A binder at this site had to cover a chemically mixed surface, where glutamine and serine side chains lay among aromatic and aliphatic groups and several charges. Covering a polar group costs it its water, so the problem was where to offer hydrogen bonds and where to offer carbon. The target was an AbrB/MazE/SpoVT family DNA-binding domain-containing protein from a Saprospiraceae bacterium, and the binder was a nanobody. All structures and binding outcomes here were computed, not measured.

Target sequence: MKLRTNKNSLRLRLSQKEVASFQQYGSIEECVNFSDQNSDCLRYSLIQADHEQISVTFINNHIRVYVPLAIASKWFADDQIGFDARILLKGEDYLYVLVEKDYQCLVDRPNEDESNNFPNPNAAKC

Starting nanobody: EVQLVESGGGVVQPGGSLRLSCVASRINFRRRMMAWYRQTPGNQRDWLATINVRGLTGYADSVKGRFTVSRDNAKNTVYLQMNSLRPEDTALYYCRDMIKRYWGQGTLVTVSS

Backbone model:
């Protein structure tokens, strides 16, 4: 499961096997180890929940992205690439969250300005 | 090959109740996310309710508070309890194995006075 951030955003990208695992077990988790000490780990999880909205917690070096079953069900059932949310912070600030299927031929990034990116050398058709 | 068989449909008056059943075969049912959908003629199938492997449930706004999804892993069966039925609930009702994307034949529910 790929974790990506650009400004105040979180993007999770799941392969076909990872989507199937997330669907089957109700959650998927990865860990980035920064040292041999167990406490030096960044964990990030995608979790099916009975919540009404997408929510995120960050506690004890663990990013938890909670996905309502209504959203997850639609995402599993359809050819829908991904889903997103804006989690309101104070003032006009928000955390942008994007969860998407990792289609190797797909380069669409709805919350990014790609006009200044390098050309994609692997812009093969899907 | 997964086989899903819906039953329990019928004709009911507005405000009435029905319980739909879906029996699954040839799957490891306890490890499957199961869902209910409905379809009216000329429309796509609408998602209604999901129950995951841990028993968590989710509902579409149109049925929340009136419909309840449940499962019995010993019987390989998922249920939809439908209460306070309305004429707009008239549809063909399907269960689905969300992992394999299989559909049953459906069971018809008619709500009319």
């Amino acid at each position: 499961m790929k974790l990506r951030t650009n400004k105040n955003s979180l993007r999770l990208r799941l392969s076909q096997k990872e989507v199937a695992s997330f669907q089957q077990y109700g959650s998927i988790e990865e860990c980035v180890n920064f040292s041999d000490q167990n406490s030096d780990c960044l964990r990030y999880s995608l979790i099916q929940a009975d919540h009404e909205q997408i929510s995120v917690t960050f506690i004890n070096n663990h990013i938890r992205v909670y996905v309502p079953l209504a959203i997850a069900s639609k995402w599993f059932a359809d050819d829908q690439i991904g889903f997103d949310a804006r989690i309101l912070l104070k003032g006009e600030d928000y955390l942008y969250v994007l969860v998407e299927k990792d289609y190797q031929c797909l380069v669409d990034r709805p919350n990014e300005d790609e006009s200044n990116n390098f050309p994609n050398p692997n812009a093969a058709k899907c | 090959e997964v086989q899903l068989v819906e039953s329990g449909g019928g004709v009911v008056q507005p405000g009435g109740s029905l319980r739909l059943s879906c029996v699954a075969s040839r799957i490891n049912f306890r490890r499957r996310m199961m869902a209910w959908y409905r379809q009216t003629p000329g429309n796509q199938r609408d998602w209604l309710a999901t129950i995951n492997v841990r028993g968590l449930t989710g509902y579409a706004d149109s049925v929340k508070g009136r419909f309840t999804v449940s499962r019995d892993n010993a019987k390989n069966t998922v249920y939809l309890q439908m209460n306070s039925l309305r004429p707009e609930d008239t549809a063909l009702y399907y269960c689905r194995d969300m992992i394999k994307r299989y559909w049953g034949q459906g069971t018809l529910v008619t709500v009319s006075s």

Numbering ran sequentially along each chain, without an antibody scheme. In the starting model, the binder's CDR1 residue Met33 rested on target Phe76, and framework Trp47 on target Ala70 and Ser73. CDR2 reached the target's Gln24, Tyr25, Gln48 and Ser73, while CDR3 met its Gln23, Gln24, Phe76 and Ala77. Each trial edited the parent, meaning the best design up to that point.

Trial 1 put Arg96Ser+Ile99Leu into CDR3, and the target was predicted to find this a far looser partner. In the parent, Arg96 only grazed target Ala77, while Ile99 lay against target Gln23 and Gln24. The variant could not be placed reliably on the target. Removing a long cationic side chain or moving the branch point at 99 might have been responsible, but the two were not separated.

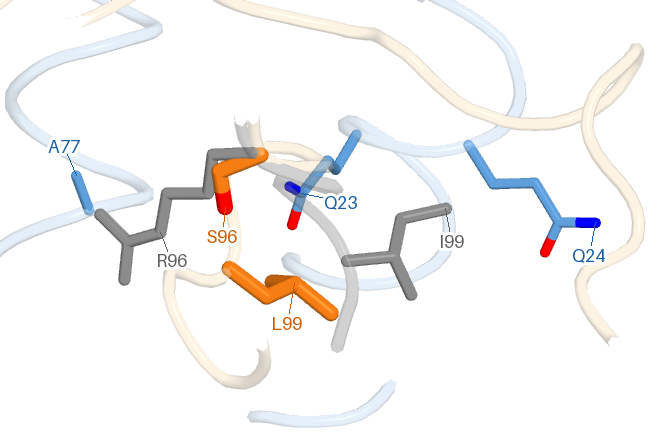
Arg96Ser+Ile99Leu laid onto the parent's pose near target Gln23, Gln24 and Ala77, with old side chains gray, new ones orange and target residues blue. The close-ups each come from a single predicted structure, whose polar contacts are dashed; a bond that most other predictions lack is treated as absent in the text.

For trial 2, Arg31Tyr+Arg96Phe, predicted binding persisted about unchanged. In CDR1, Arg31 had brushed target Gln24 and Tyr25, and tyrosine brushed only Gln24. Phe96 found no lasting contact. Elsewhere the binder's Met33 gained packing on target Leu69, Leu56 on Asp50, and Arg101 a hydrogen bond to the Ala77 backbone, without net benefit. Neither replaced arginine seemed indispensable, and the parent was kept.

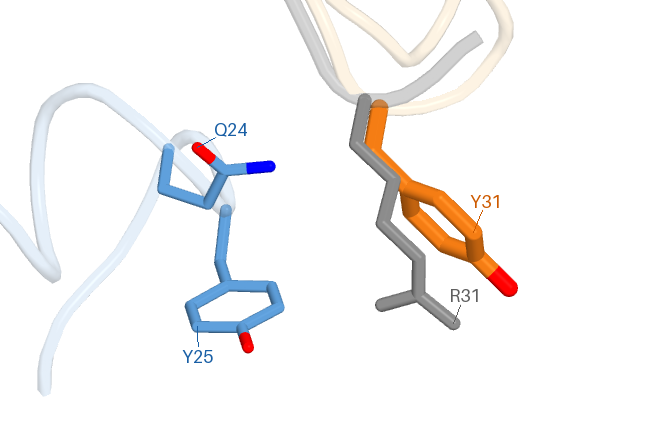
Arg31Tyr beside target Gln24 and Tyr25.

In trial 3, computed binding strength for Arg31Asn seemed level with the parent's. The shorter, neutral amide just reached target Gln24 and lost the faint touch on Tyr25. Position 31 appeared too peripheral for its charge to matter much, and the edit was not kept.

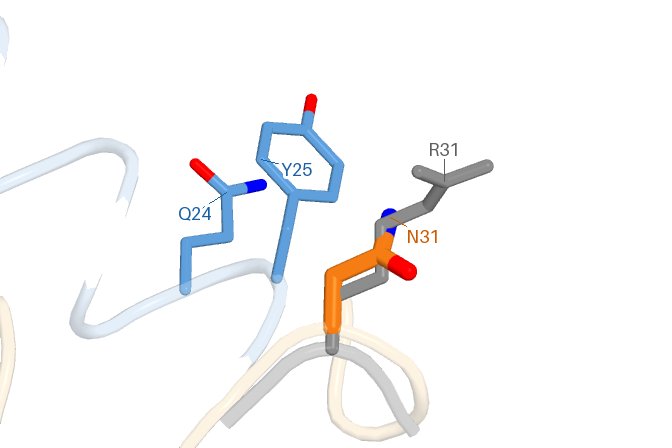
Arg31Asn beside target Gln24 and Tyr25.

Where Thr50Gln was made in trial 4, predicted affinity fell steeply. Thr50, in CDR2, had formed a hydrogen bond with Ser73 on a target helix, and the glutamine variant yielded no dependable pose. Glutamine can also make hydrogen bonds, but its longer reach probably did not fit a space suited to a compact hydroxyl.

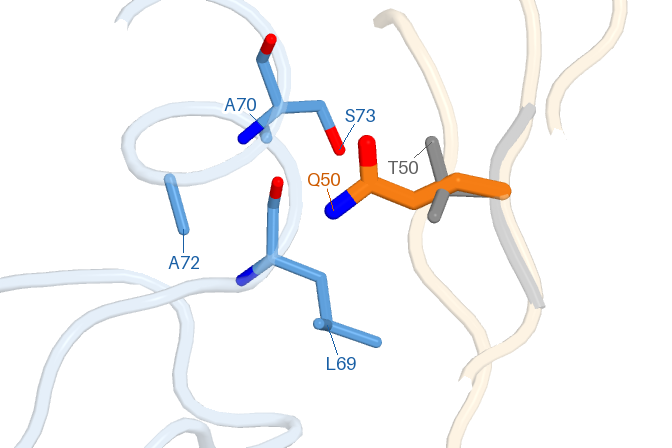
Thr50Gln laid onto the parent's pose, with target Leu69, Ala70, Ala72 and Ser73.

The binder bearing Met98Leu, in trial 5, was predicted to stick to the target better than the parent. Met98 in CDR3 had lain on target Ala77 and made a backbone hydrogen bond to Gln23. Leucine lost that bond but covered both Ser73 and Ala77, and binder Met33 gained contact with target Gln48. A branched, less flexible side chain plausibly fitted these small helical residues more snugly. This variant became the parent.

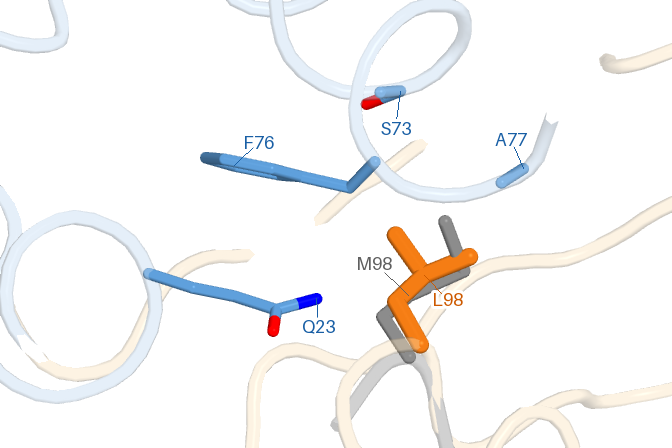
Met98Leu among target Gln23, Ser73, Phe76 and Ala77.

With Thr57Lys engineered into CDR2 in trial 6, the target was expected to find an essentially unchanged partner. Threonine and lysine alike only skimmed target Asp50 and Leu69, so the new charge made no salt bridge. Binder Leu56 gained packing on Leu69, while binder Arg101 lost both its bond to the target's Phe76 backbone and an unfavorable approach to target Lys101. These shifts may have cancelled, and the parent stayed.

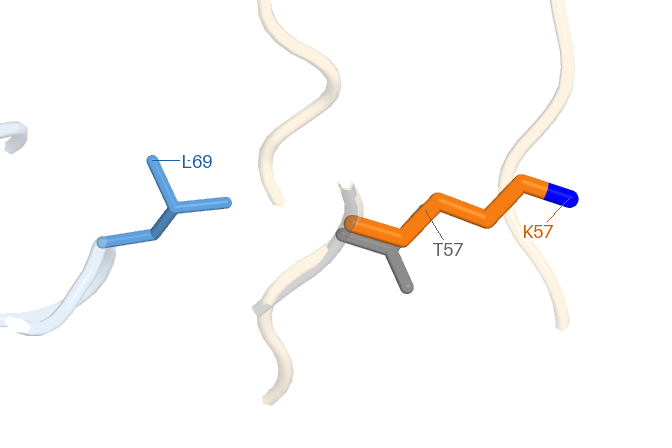
Thr57Lys next to target Leu69.

For trial 7, Arg101Asn, predicted binding deteriorated. The binder's Arg101, in CDR3, had hydrogen-bonded to the backbone of target Phe76 and formed a salt bridge with Asp79, despite lying near target Lys101. Asparagine held no stable contact, and new packing of binder Arg31 on target Gln24 did not compensate. The arginine's reach and charge apparently outweighed the nearby repulsion, so it was retained.

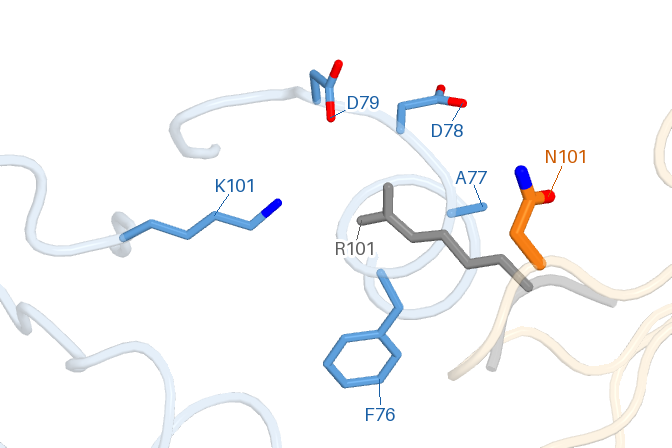
Arg101Asn with target Phe76, Ala77, Asp78, Asp79 and Lys101.

In trial 8, modelled binding strength for Met33Ala was far below the parent's. Met33 had spanned target Gln48 and Phe76, and with alanine no convincing complex emerged. Cutting the side chain to a methyl group probably removed nonpolar cover from the phenylalanine ring and left a gap in the interface.

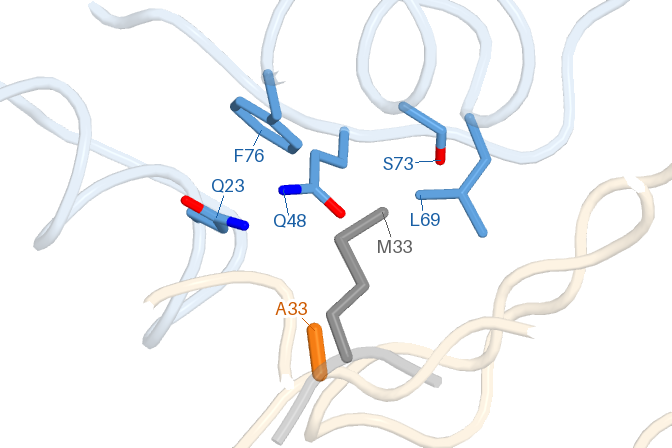
Met33Ala with target Gln23, Gln48, Leu69, Ser73 and Phe76.

Where Thr57Tyr was made in trial 9, predicted affinity dropped sharply. Like threonine, tyrosine made only glancing contact with target Asp50 and Leu69, so the contacts did not explain the loss. Since lysine had been tolerated, a rigid ring may have disturbed CDR2 where a flexible chain did not.

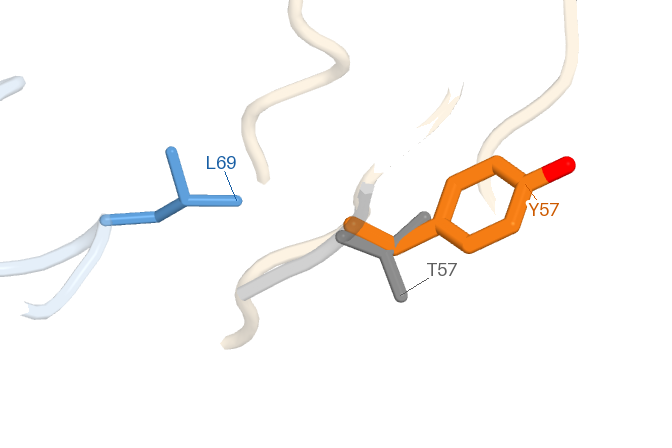
Thr57Tyr next to target Leu69.

The binder bearing Val53Thr, in trial 10, was computed to hold the target more tightly than the parent. Val53 in CDR2 had rested on target Gln24 and Tyr25. Threonine, nearly the same shape, kept the Gln24 packing and added a hydrogen bond to that residue's backbone. Binder Arg31 settled on Gln24 and Leu56 on target Asp50 and Leu69, although binder Arg54 lost a bond to the Tyr25 backbone. Swapping a methyl for a hydroxyl likely satisfied a polar backbone group without adding bulk. This became the parent.

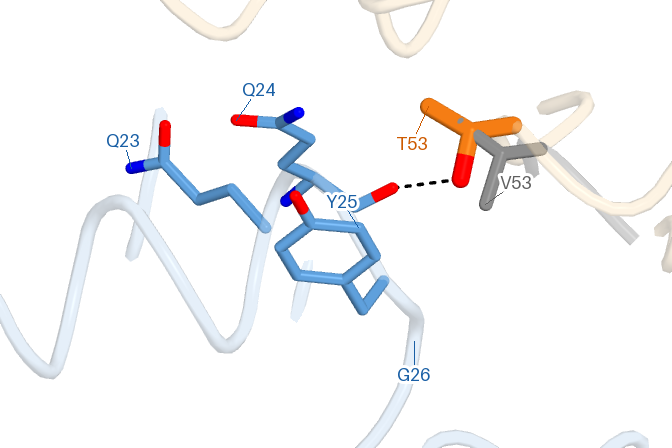
Val53Thr with target Gln23, Gln24, Tyr25 and Gly26.

With Arg31Lys introduced in trial 11, the target was predicted to find an equivalent partner. Lysine lay against target Gln24 just as arginine now did. Together with the tyrosine and asparagine variants, this suggested little preference at position 31, and arginine stayed.

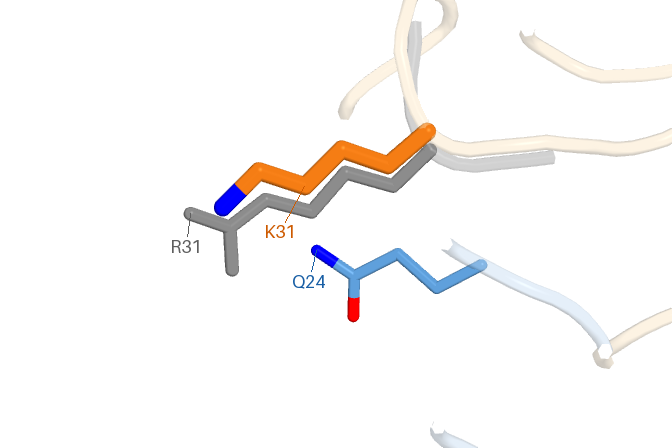
Arg31Lys against target Gln24.

For trial 12, Gly58Pro, predicted binding deteriorated greatly. Gly58 in CDR2 had only just reached target Leu69, and the proline variant had no trustworthy pose. Proline restricts the backbone and removes its amide hydrogen, so the edit may have distorted the segment that presented the neighboring contacts.

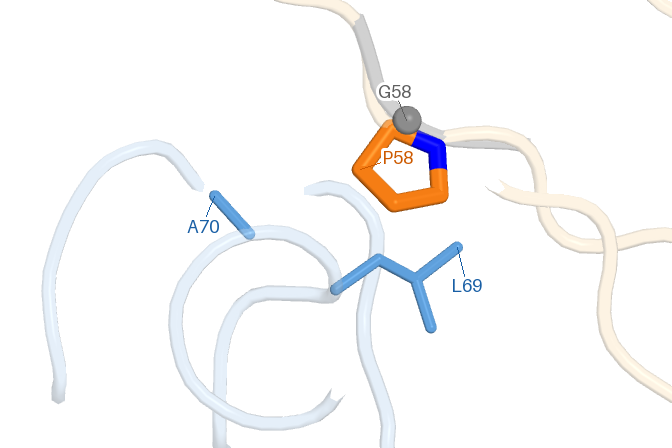
Gly58Pro laid onto the parent's pose near target Leu69 and Ala70.

In trial 13, computed binding strength for Arg32Tyr+Ile99Val came out higher than the parent's. Position 32 in CDR1 had no persistent target contact with either side chain, and Val99 lay on target Gln23 as isoleucine had. Binder Leu98 regained the backbone hydrogen bond to Gln23, and binder Asp61 no longer sat close to the like charge of target Glu52. The smaller valine may have let CDR3 seat better, but neither edit was tested alone. Both were carried forward.

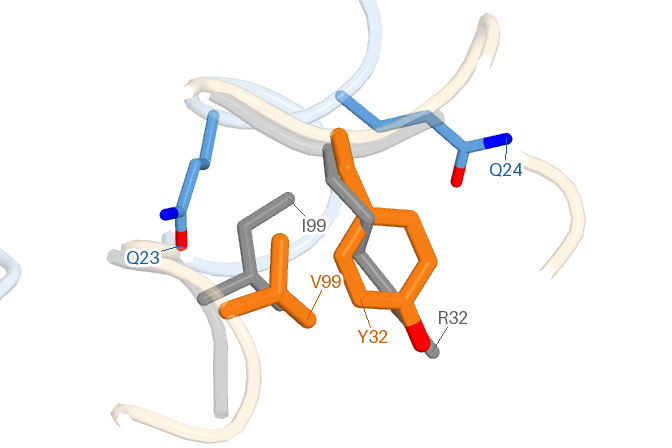
Arg32Tyr+Ile99Val with target Gln23 and Gln24.

Where Thr50Leu was made in trial 14, expected affinity slid a long way. Thr50 had both packed against and hydrogen-bonded to target Ser73, and no reliable pose was found with leucine. As with glutamine, the replacement was larger and lacked the hydroxyl, which suggested a tight polar fit.

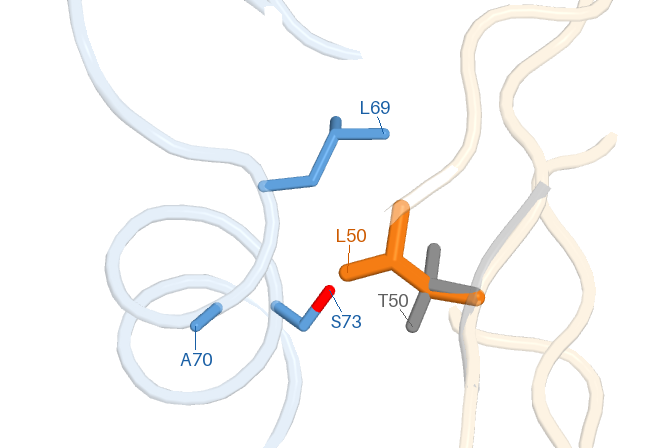
Thr50Leu laid onto the parent's pose, with target Leu69, Ala70 and Ser73.

The binder bearing Leu56Val+Arg96Ile, in trial 15, was predicted to stick far worse than the parent. Val56 in CDR2 kept leucine's contacts with target Ala49, Asp50 and Leu69. Ile96 lost arginine's slight touch on target Ala77, and binder Arg54 gained packing on target Tyr25. These small differences did not account for the drop, and neither edit could be blamed alone.

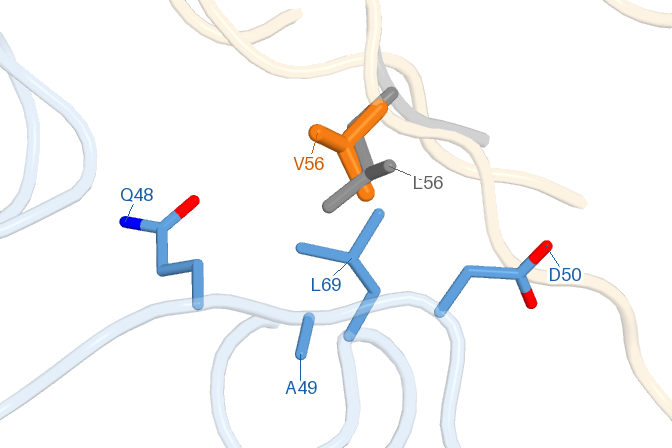
Leu56Val with target Gln48, Ala49, Asp50 and Leu69.

With Thr50Ile+Thr53Lys built into CDR2 in trial 16, the target was predicted to find a much looser partner. The threonines had hydrogen-bonded to target Ser73 and the Gln24 backbone, respectively, and without them the complex could not be modelled with confidence. The result agreed with the other replacements at 50, so it did not establish what Lys53 would do alone.

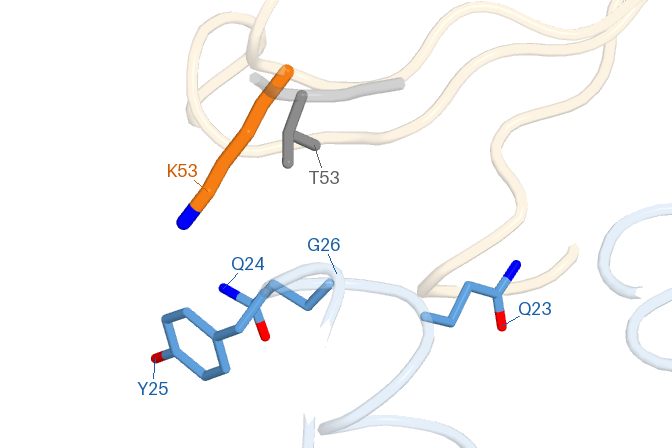
Thr53Lys with target Gln23, Gln24, Tyr25 and Gly26.

The best design overall came from trial 13 and carried Arg32Tyr+Val53Thr+Met98Leu+Ile99Val. It was predicted to bind far better than the starting nanobody, with a confidently modelled interface.

Final nanobody: EVQLVESGGGVVQPGGSLRLSCVASRINFRRYMMAWYRQTPGNQRDWLATINTRGLTGYADSVKGRFTVSRDNAKNTVYLQMNSLRPEDTALYYCRDLVKRYWGQGTLVTVSS

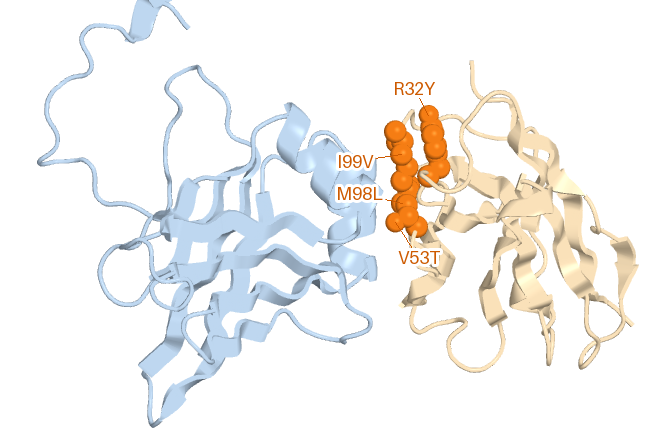
The whole final complex, with the target pale blue, the binder pale orange and side chains that differ from the start as orange spheres.

The predictions favored compact hydroxyls and well-fitted nonpolar side chains on the binder: threonine at 50 for target Ser73, threonine at 53 for the Gln24 backbone, methionine at 33 over Phe76 and Gln48, and leucine at 98 against the Ser73 helix. They also favored a long, positive arginine at 101, reaching target Asp79 and the backbone from Phe76 to Asp78. Valine at 99, against target Gln23, was supported only together with Tyr32. Binder Trp47 on target Ala70 and Ser73, Asn52 bonded to Gln48, Leu56 on Ala49, Asp50 and Leu69, and Lys64 paired with Glu52 completed the interface, though none was tested alone.

Binder position 31 accepted varied chemistry. The predictions argued against larger side chains at 50, alanine at 33, asparagine at 101, tyrosine at 57 and proline at 58, and against the pairs Arg96Ser+Ile99Leu and Leu56Val+Arg96Ile.